# Fitting a helical minibinder to a sulfur carrier protein

The site posed a problem of mixed chemistry: exposed hydrophobic side chains on the target's strands lay beside a strongly acidic loop. A binder had to cover the greasy surface while accommodating carboxylates that are costly to strip of water. The target was a putative sulfur carrier protein from Gammaproteobacteria, and the binder had 66 residues.

Target sequence: MSTIQVELPAALQPLADGAAVMALDGTSVGDALAALQARHLAVGQRILTRGGALREHVNIFLDEDDVRALAGLETPLAGYRRMTIVPSVAGG

Starting binder: SLEYIVETFRKLGNHKALLAFLKALDDYLKNGDKEQFKERSMYIFSRNLSEEIREEAEKELEEFLA

Structure prediction before any mutation:
């Protein structure tokens, strides 16, 4: 039900036809990421495991809030404008 | 290591600084510009960390970039 602006890390942009930002719909973080994967399979595979869990070293923020400090993939999108995906090199 | 820096911001609950640092890292991974990454990181540390923690974070950053 919510639309969120999703910003991709530089390394994943080529896998999204060069897009740095795109609008995606969903009610939760997980819904938006599923929509992302449906649009760009390879991007989704870098973010989610085959079982649909967030990969251990992927960082996601809603505006300036770290989703791991919220409800993770079940975090509602309502009230947020931007989702930023930043993979970490060393897992932290 | 960079893990020290990330965990420090998480322990402090300073998610804004954490996001800024990870974006700086993302740019470095794309462009390879060590000096830019170091400068942006030092700025973030100086605005968000106490002197003792900042010095340790700078040491960890320099070890990563070495």
């Amino acid at each position: 039900m919510s639309t969120i602006q999703v910003e991709l890390p530089a390394a994943l942009q080529p896998l999204a036809d060069g897009a740095a930002v795109m609008a995606l719909d969903g009610t939760s973080v997980g819904d938006a990421l599923a929509a992302l994967q449906a649009r760009h399979l390879a991007v989704g595979q870098r973010i989610l495991t085959r079982g649909g869990a967030l990969r251990e070293h992927v960082n996601i923020f809603l505006d300036e809030d770290d989703v791991r400090a919220l409800a993770g993939l079940e975090t509602p999108l309502a009230g947020y404008r931007r989702m930023t995906i930043v993979p970490s090199v060393a897992g932290g | 290591s960079l893990e020290y820096i990330v965990e420090t911001f998480r322990k402090l609950g300073n998610h804004k600084a954490l996001l800024a640092f990870l974006k700086a890292l993302d740019d470095y991974l794309k462009n390879g510009d060590k000096e830019q990454f170091k400068e942006r990181s030092m700025y973030i540390f100086s605005r968000n960390l106490s002197e003792e923690i900042r010095e340790e974070a700078e040491k960890e950053l320099e070890e990563f970039l070495a």

All structures and binding outcomes here came from computation rather than experiment.

At the start, the binder's second helix made most of the contacts. Its Leu18, Leu19 and Leu22 covered the target's strands around Phe61 and Val86, with His15 and Lys16 at the acidic loop and Lys23, Asp26 and Lys30 toward the target's N-terminal segment. This design served as the first lead.

## Round 1: V6A+L25Y

Binder Val6, in helix 1, had no steady target contact, and Leu25, in helix 2, only grazed target Val89. Swapped into the current lead, the pair boosted predicted binding and was carried forward.

Tyr25 lay against Val89 and Ala6 brushed it, while binder Glu3 gained contact with Val89 and Leu29 with target Pro87. The larger ring probably covered this hydrophobic stretch better, though neither substitution was tried alone.

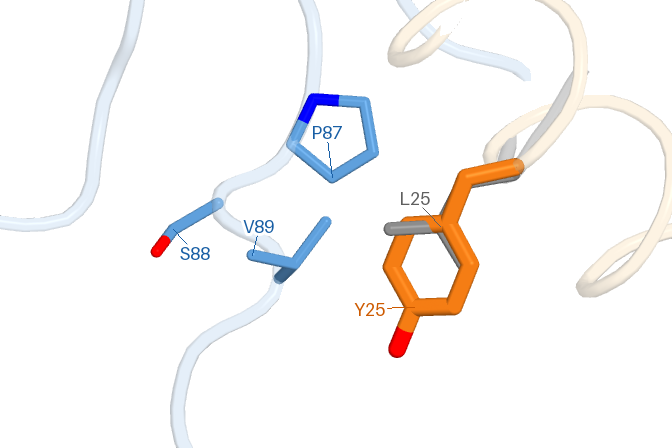
L25Y near target Pro87, Ser88 and Val89, with the old side chain gray, the new one orange and target residues blue. Only one of the repeated predictions is pictured each time, with dashes for its possible hydrogen bonds; the text counts only contacts that most of the models share.

## Round 2: R10N

Binder Arg10, in helix 1, hydrogen-bonded to target Asn59. With R10N, the predicted binding was essentially unchanged, and the lead stayed.

Asn10 merely skimmed target Asp66, and binder Glu3 lost contact with Ala90. The arginine's hydrogen bond apparently contributed little, perhaps because water could replace it.

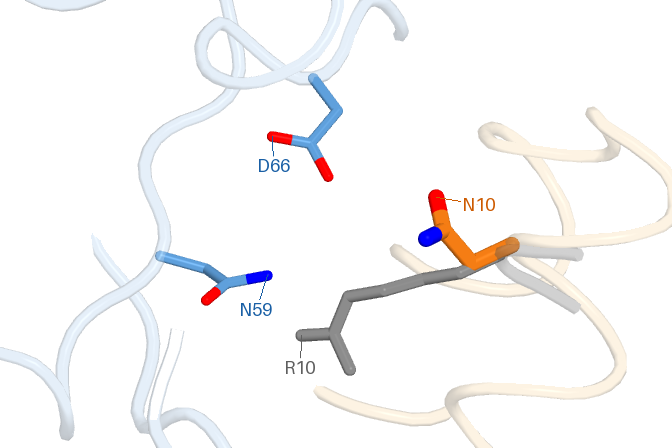
R10N with target Asn59 and Asp66.

## Round 3: L22A+K23A

In the middle of helix 2, Leu22 rested on target Asn59, Phe61 and Val86, and Lys23 formed a salt bridge with Glu7. In silico, the variant's affinity fell far below the current lead's, and it was dropped.

It could not be placed on the target with confidence. Losing hydrophobic bulk and a charge pair together was a plausible cause, but their shares could not be separated.

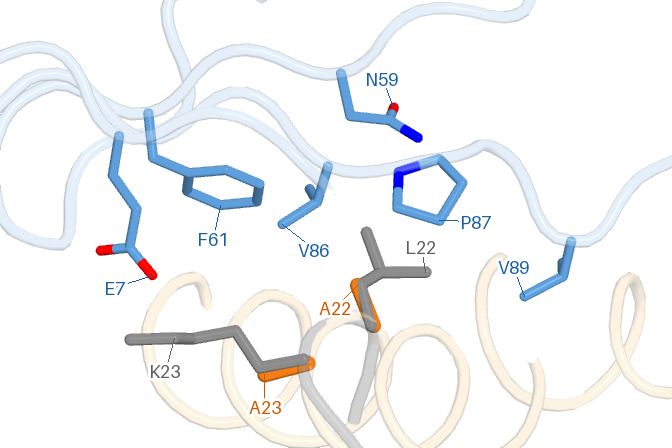
L22A+K23A overlaid on the earlier design's pose, near target Glu7, Asn59, Phe61 and Val86.

## Round 4: L2F+E3V

Binder Leu2 and Glu3 both leaned on target Val89; Glu3 also touched Ala90 and hydrogen-bonded to the Gly91 backbone. When the pair was modeled, the complex was destabilized, so the lead stood.

Phe2 kept its contact, but Val3 scarcely reached the target's tail, and binder Leu29 left Pro87. Valine's short, nonpolar side chain could not supply the hydrogen bond, which may have contributed.

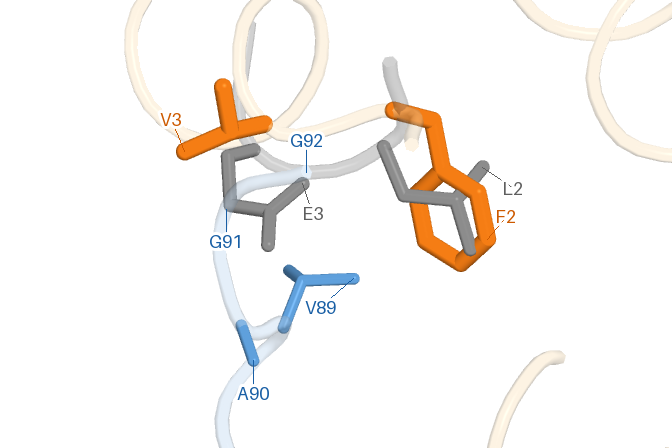
L2F+E3V beside target Val89, Ala90 and Gly91.

## Round 5: K23Y

Binder Lys23 paired with Glu7 on a target strand. Judged against the current lead, the variant's predicted hold was far looser, and it was discarded.

No reliable bound arrangement emerged. This single substitution showed that the position mattered, presumably because a neutral, rigid ring could not replace a flexible cation beside a carboxylate.

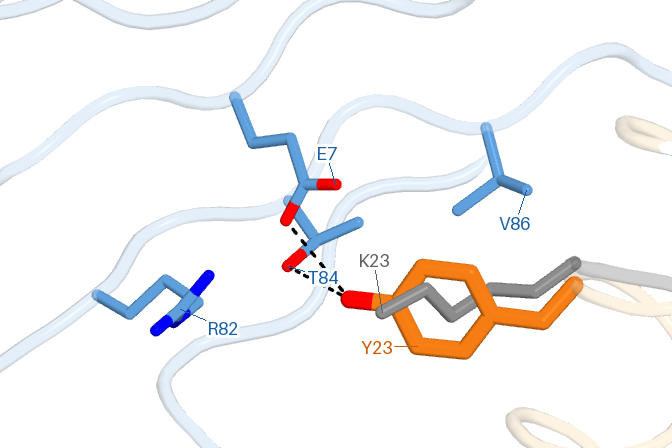
K23Y near target Glu7, Arg82, Thr84 and Val86.

## Round 6: A6N+D26N

Binder Ala6 brushed target Val89, while Asp26 sat against Pro9 and Pro87 and hydrogen-bonded to the Ala10 backbone. As a variant of the current lead, A6N+D26N was predicted to be a much weaker binder and was not kept.

Asn6 pressed against Val89, but Asn26 retained only Pro9, and binder Leu29 lost Pro87. A carboxylate accepts a backbone NH hydrogen bond more strongly than an amide does, which could explain the loss, although polar Asn6 may also have cost something.

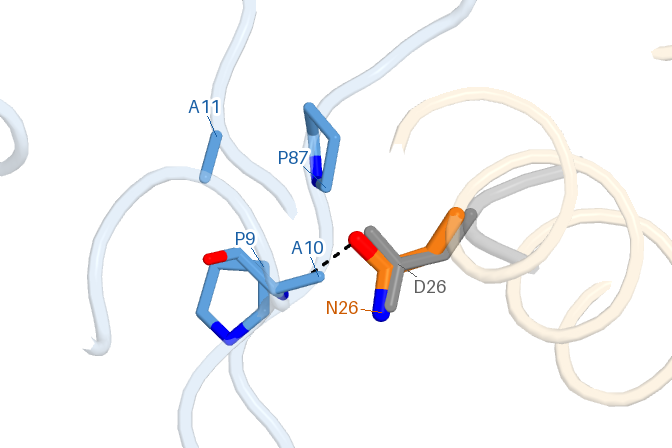
D26N among target Pro9, Ala10 and Pro87.

## Round 7: H15L+K16S

At the start of helix 2, His15 touched target Asp66 and Lys16 touched Glu64. Introduced together, the substitutions impaired predicted binding, leaving the lead in place.

Leu15 only skirted Phe61 and the acidic loop, Ser16 still met Glu64, and binder Arg10 lost its bond to Asn59. Adding grease and removing a positive charge probably suited these carboxylates poorly.

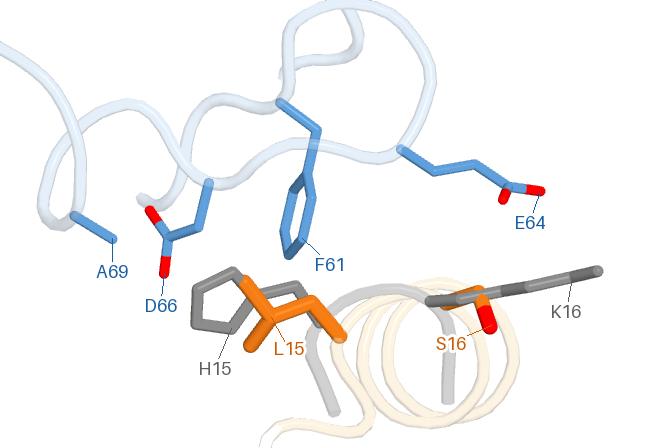
H15L+K16S facing target Phe61, Glu64 and Asp66.

## Round 8: K16H

Binder Lys16 lay alongside target Glu64. For K16H, the computed verdict was weakened binding, and the lead was retained.

His16 still touched Glu64, while binder Glu3 lost contact with Val89. Histidine is mostly neutral, so this result and the previous one were consistent with a preference for positive charge here, even without a salt bridge.

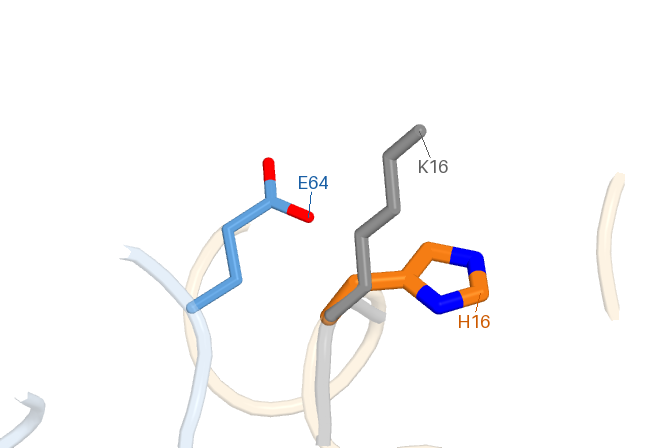
K16H next to target Glu64.

## Round 9: H15S

Binder His15 rested against Asp66 in the target's acidic loop. The modeled affinity of H15S improved over the current lead's, and the substitution was carried forward.

Ser15 lightly touched Phe61, Glu64, Asp65 and Asp66, and binder Leu19 gained contact with Glu64. A small polar side chain probably let the helix settle closer to the loop.

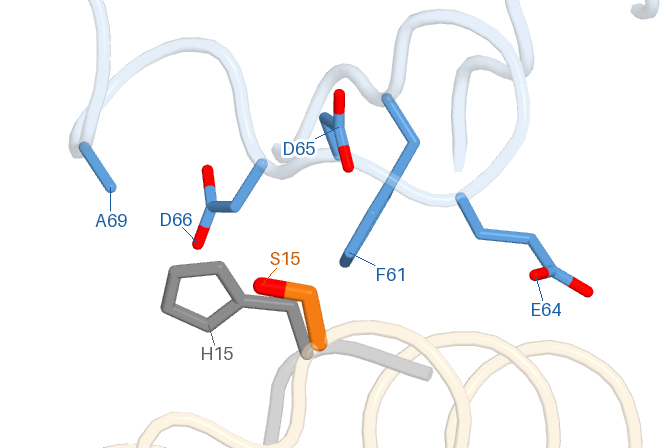
H15S with target Phe61, Glu64, Asp65 and Asp66.

## Round 10: L22Q+L29N

Binder Leu22 covered target Asn59, Phe61 and Val86, and Leu29 lay on Pro87. When these substitutions were modeled, the complex was strongly destabilized, and they were set aside.

Gln22 hydrogen-bonded to Asn59 and kept Val86 but lost Phe61. Asn29 hardly reached Pro87, and binder Arg10 released Asn59. The new hydrogen bond apparently could not repay the lost hydrophobic cover.

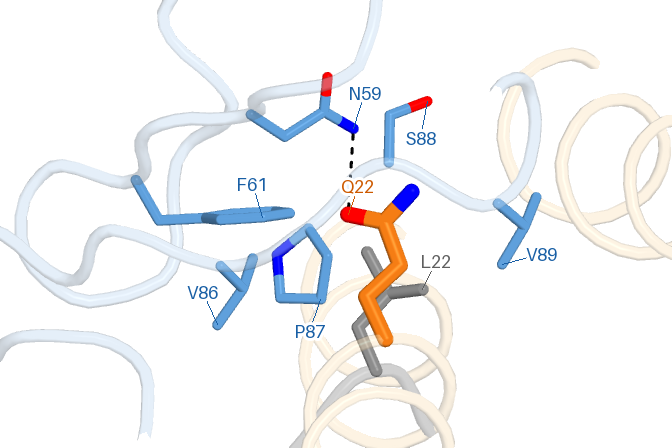
L22Q near target Asn59, Phe61 and Val86.

## Round 11: L2K+L22Q

Binder Leu2 contacted target Val89, and Leu22 occupied the patch around Phe61 and Val86. Against the current lead, this variant's computed grip was far looser, so the lead was unchanged.

Its position on the target was uncertain. Every replacement of Leu22 had now accompanied a large decline, suggesting a need for hydrophobic bulk, though always with a second substitution present.

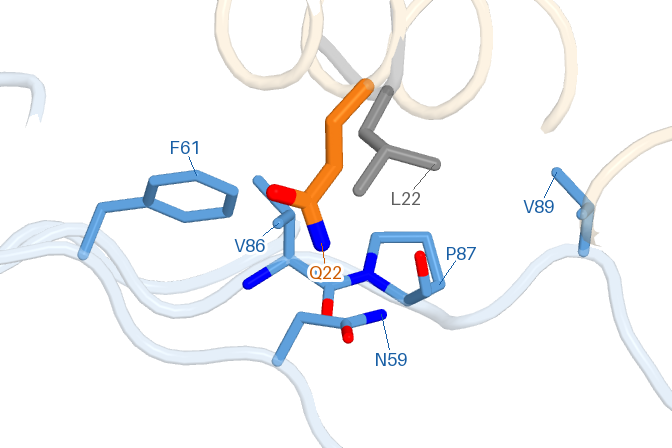
L22Q overlaid on the earlier design's pose, near target Asn59, Phe61 and Val86.

## Round 12: E3N+D26I

Binder Glu3 and Asp26 hydrogen-bonded to the target backbone at Gly91 and Ala10, respectively. E3N+D26I was predicted to be a far weaker binder and went no further.

No trustworthy complex was obtained. Isoleucine's side chain cannot hydrogen-bond and asparagine is shorter than glutamate, so both anchors may have been lost.

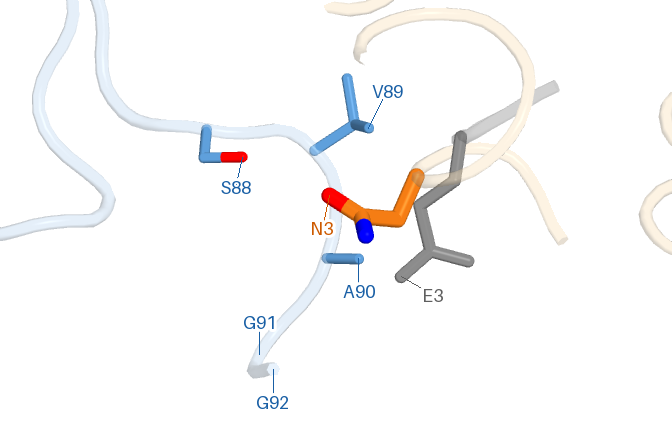
E3N beside target Val89, Ala90 and Gly91.

## Round 13: E3A+S15E

Binder Glu3 held the target's tail from Val89 to Gly91, and Ser15 lightly met the acidic loop. Placed in the current lead, the pair severely impaired predicted binding and was rejected.

Ala3 made only glancing contacts. Glu15 hydrogen-bonded to the Asp66 backbone but brought its charge close to Asp65, and repulsion likely outweighed that bond.

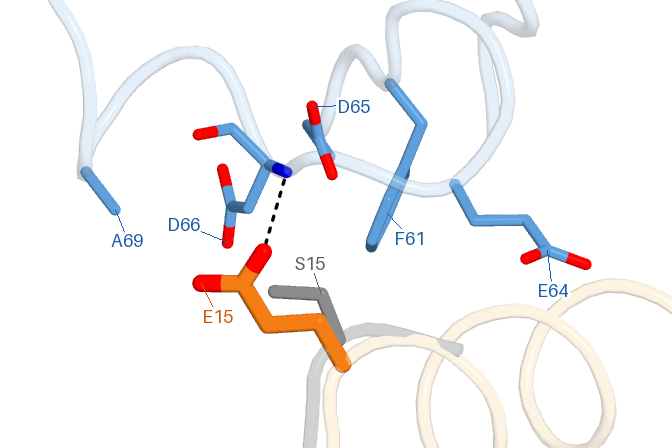
S15E facing target Glu64, Asp65 and Asp66.

## Round 14: S15H+L19V

Binder Ser15 bordered the acidic loop, and Leu19 spanned target Phe61, Glu64 and Thr84. Here the prediction was greatly weakened binding, and the lead remained.

The variant had no dependable placement. Histidine had been compatible with a defined complex earlier, so suspicion fell on valine, which is shorter than leucine and less comfortable in a helix.

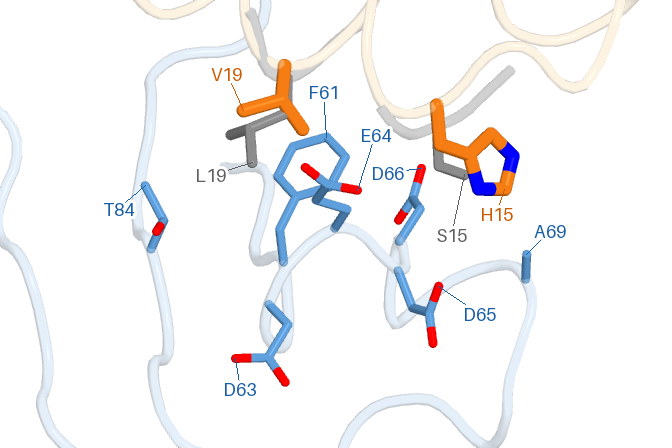
S15H+L19V near target Phe61, Glu64, Asp66 and Thr84.

## Round 15: F21V

Binder Phe21, in helix 2, just grazed target Val89. In silico, affinity declined with F21V, so phenylalanine stayed.

Val21 made no steady target contact. So faint a lost contact hardly explained the result; the ring may also have supported the binder's own fold.

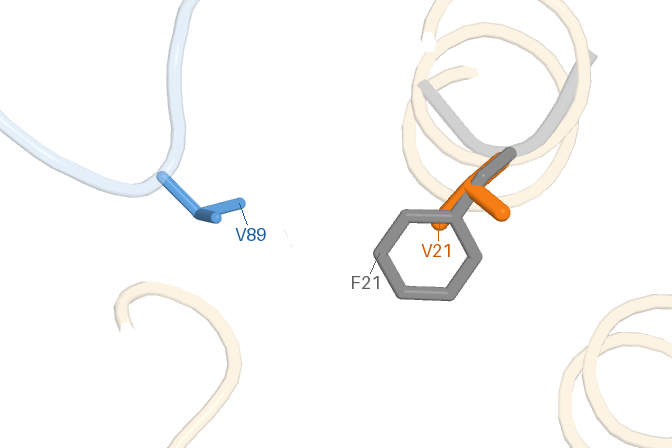
F21V with target Val89.

## Round 16: E3A+S15H

Binder Glu3 bonded to the target's Gly91 backbone, and Ser15 sat at the edge of the acidic loop. In the model, E3A+S15H destabilized the complex and was not adopted.

Ala3 lost that bond, and His15 returned to Asp66. The decline was smaller than in round 13, which differed only at position 15, so glutamate appeared less welcome there than histidine.

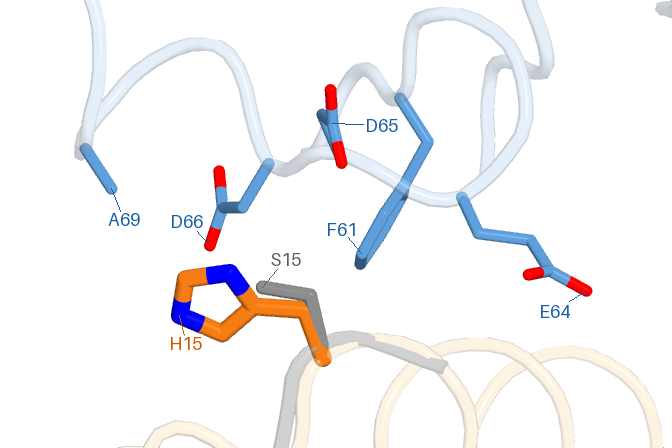
S15H with target Phe61, Glu64, Asp65 and Asp66.

## Round 17: L12A+E56R

Neither Leu12, in binder helix 1, nor Glu56, in helix 4, touched the target steadily. Judged against the current lead, the variant's predicted hold was firmer, and both substitutions were carried forward.

The new residues also stayed off the target, and binder Arg10 lost its bond to Asn59, so the contacts did not explain the gain. A more positive net charge might have suited the acidic site.

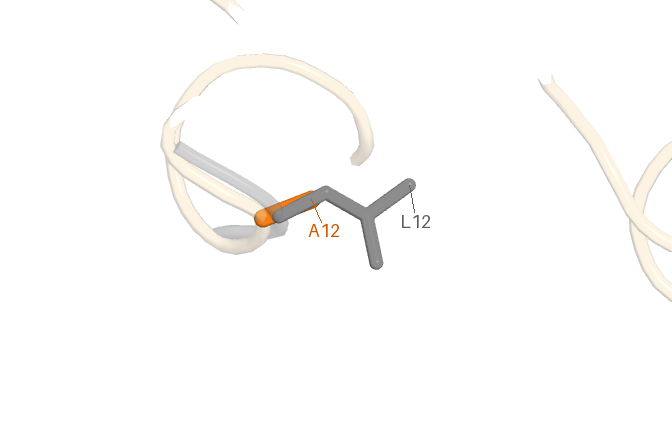
L12A, with no target residue close enough to be drawn.

## Round 18: L18K+E51P

Binder Leu18 lay against target Phe61, while Glu51, in helix 4, had no steady target contact. The variant was a weaker binder by prediction, and the lead held.

Lys18 kept Phe61 and formed a salt bridge with Asp66; Pro51 stayed off the target. Binder Ser15 gained contact with Asp65 and Tyr25 with Ser88, but Ser15 lost a hydrogen bond that it made to the Glu64 backbone in the lead. Either substitution could have been responsible.

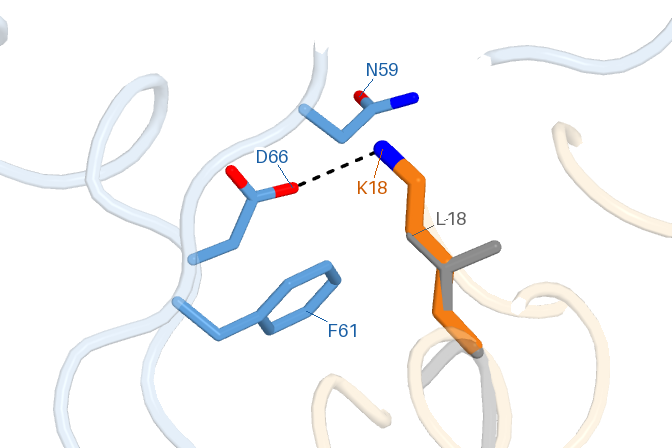
L18K near target Asn59, Phe61 and Asp66.

## Round 19: L18K

Binder Leu18, the neighbor of target Phe61, was now replaced alone. Swapped into the current lead, L18K impaired predicted binding and was not kept.

Again the Asp66 salt bridge formed and Ser15's backbone hydrogen bond disappeared, so the proline was not needed for the decline. The charge pair probably failed to offset that lost bond and the cost of desolvating lysine beside an aromatic ring.

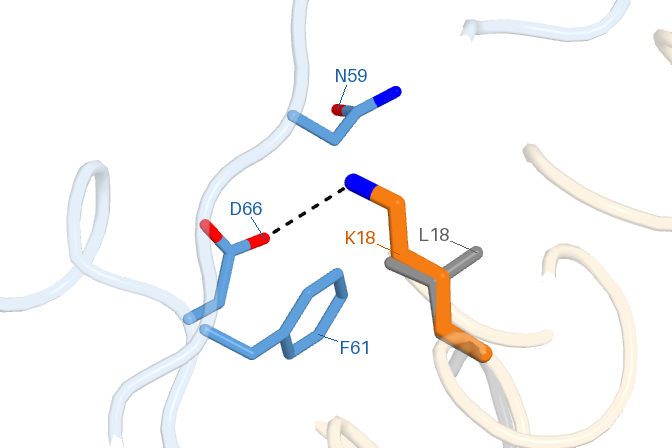
L18K on its own, with target Asn59, Phe61 and Asp66.

## The final design

The best design came from round 17 and carried V6A+L12A+H15S+L25Y+E56R. It was predicted to bind far better than the start, with a confidently modeled interface.

Final binder: SLEYIAETFRKAGNSKALLAFLKAYDDYLKNGDKEQFKERSMYIFSRNLSEEIRERAEKELEEFLA

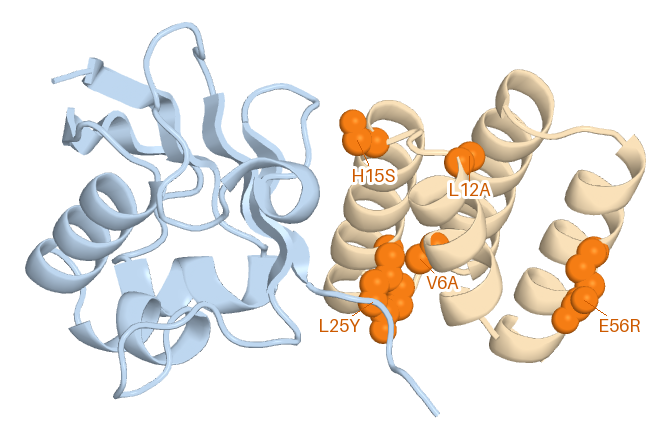
The final complex, with the target pale blue, the binder pale orange and side chains that differ from the start as orange spheres.

## What the target wanted

The predictions favored a hydrophobic center, with binder Leu18, Leu19 and Leu22 covering target Phe61, Thr84 and Val86. Toward the target's tail, they favored Leu2, Phe21 and Tyr25 around Val89.

Around that center, they favored Lys23 opposite target Glu7, Asp26 at the Ala10 backbone and, less certainly, Glu3 near the tail. The acidic loop was best met by a small, polar Ser15 and a cationic Lys16, whereas Arg10's hydrogen bond appeared dispensable. Support for positions 2, 3, 19, 22, 25 and 26 came only from paired substitutions.

The predictions argued against placing negative charge beside the acidic loop, shrinking the central leucines, or trading them for polar residues, even when that bought a new hydrogen bond or salt bridge.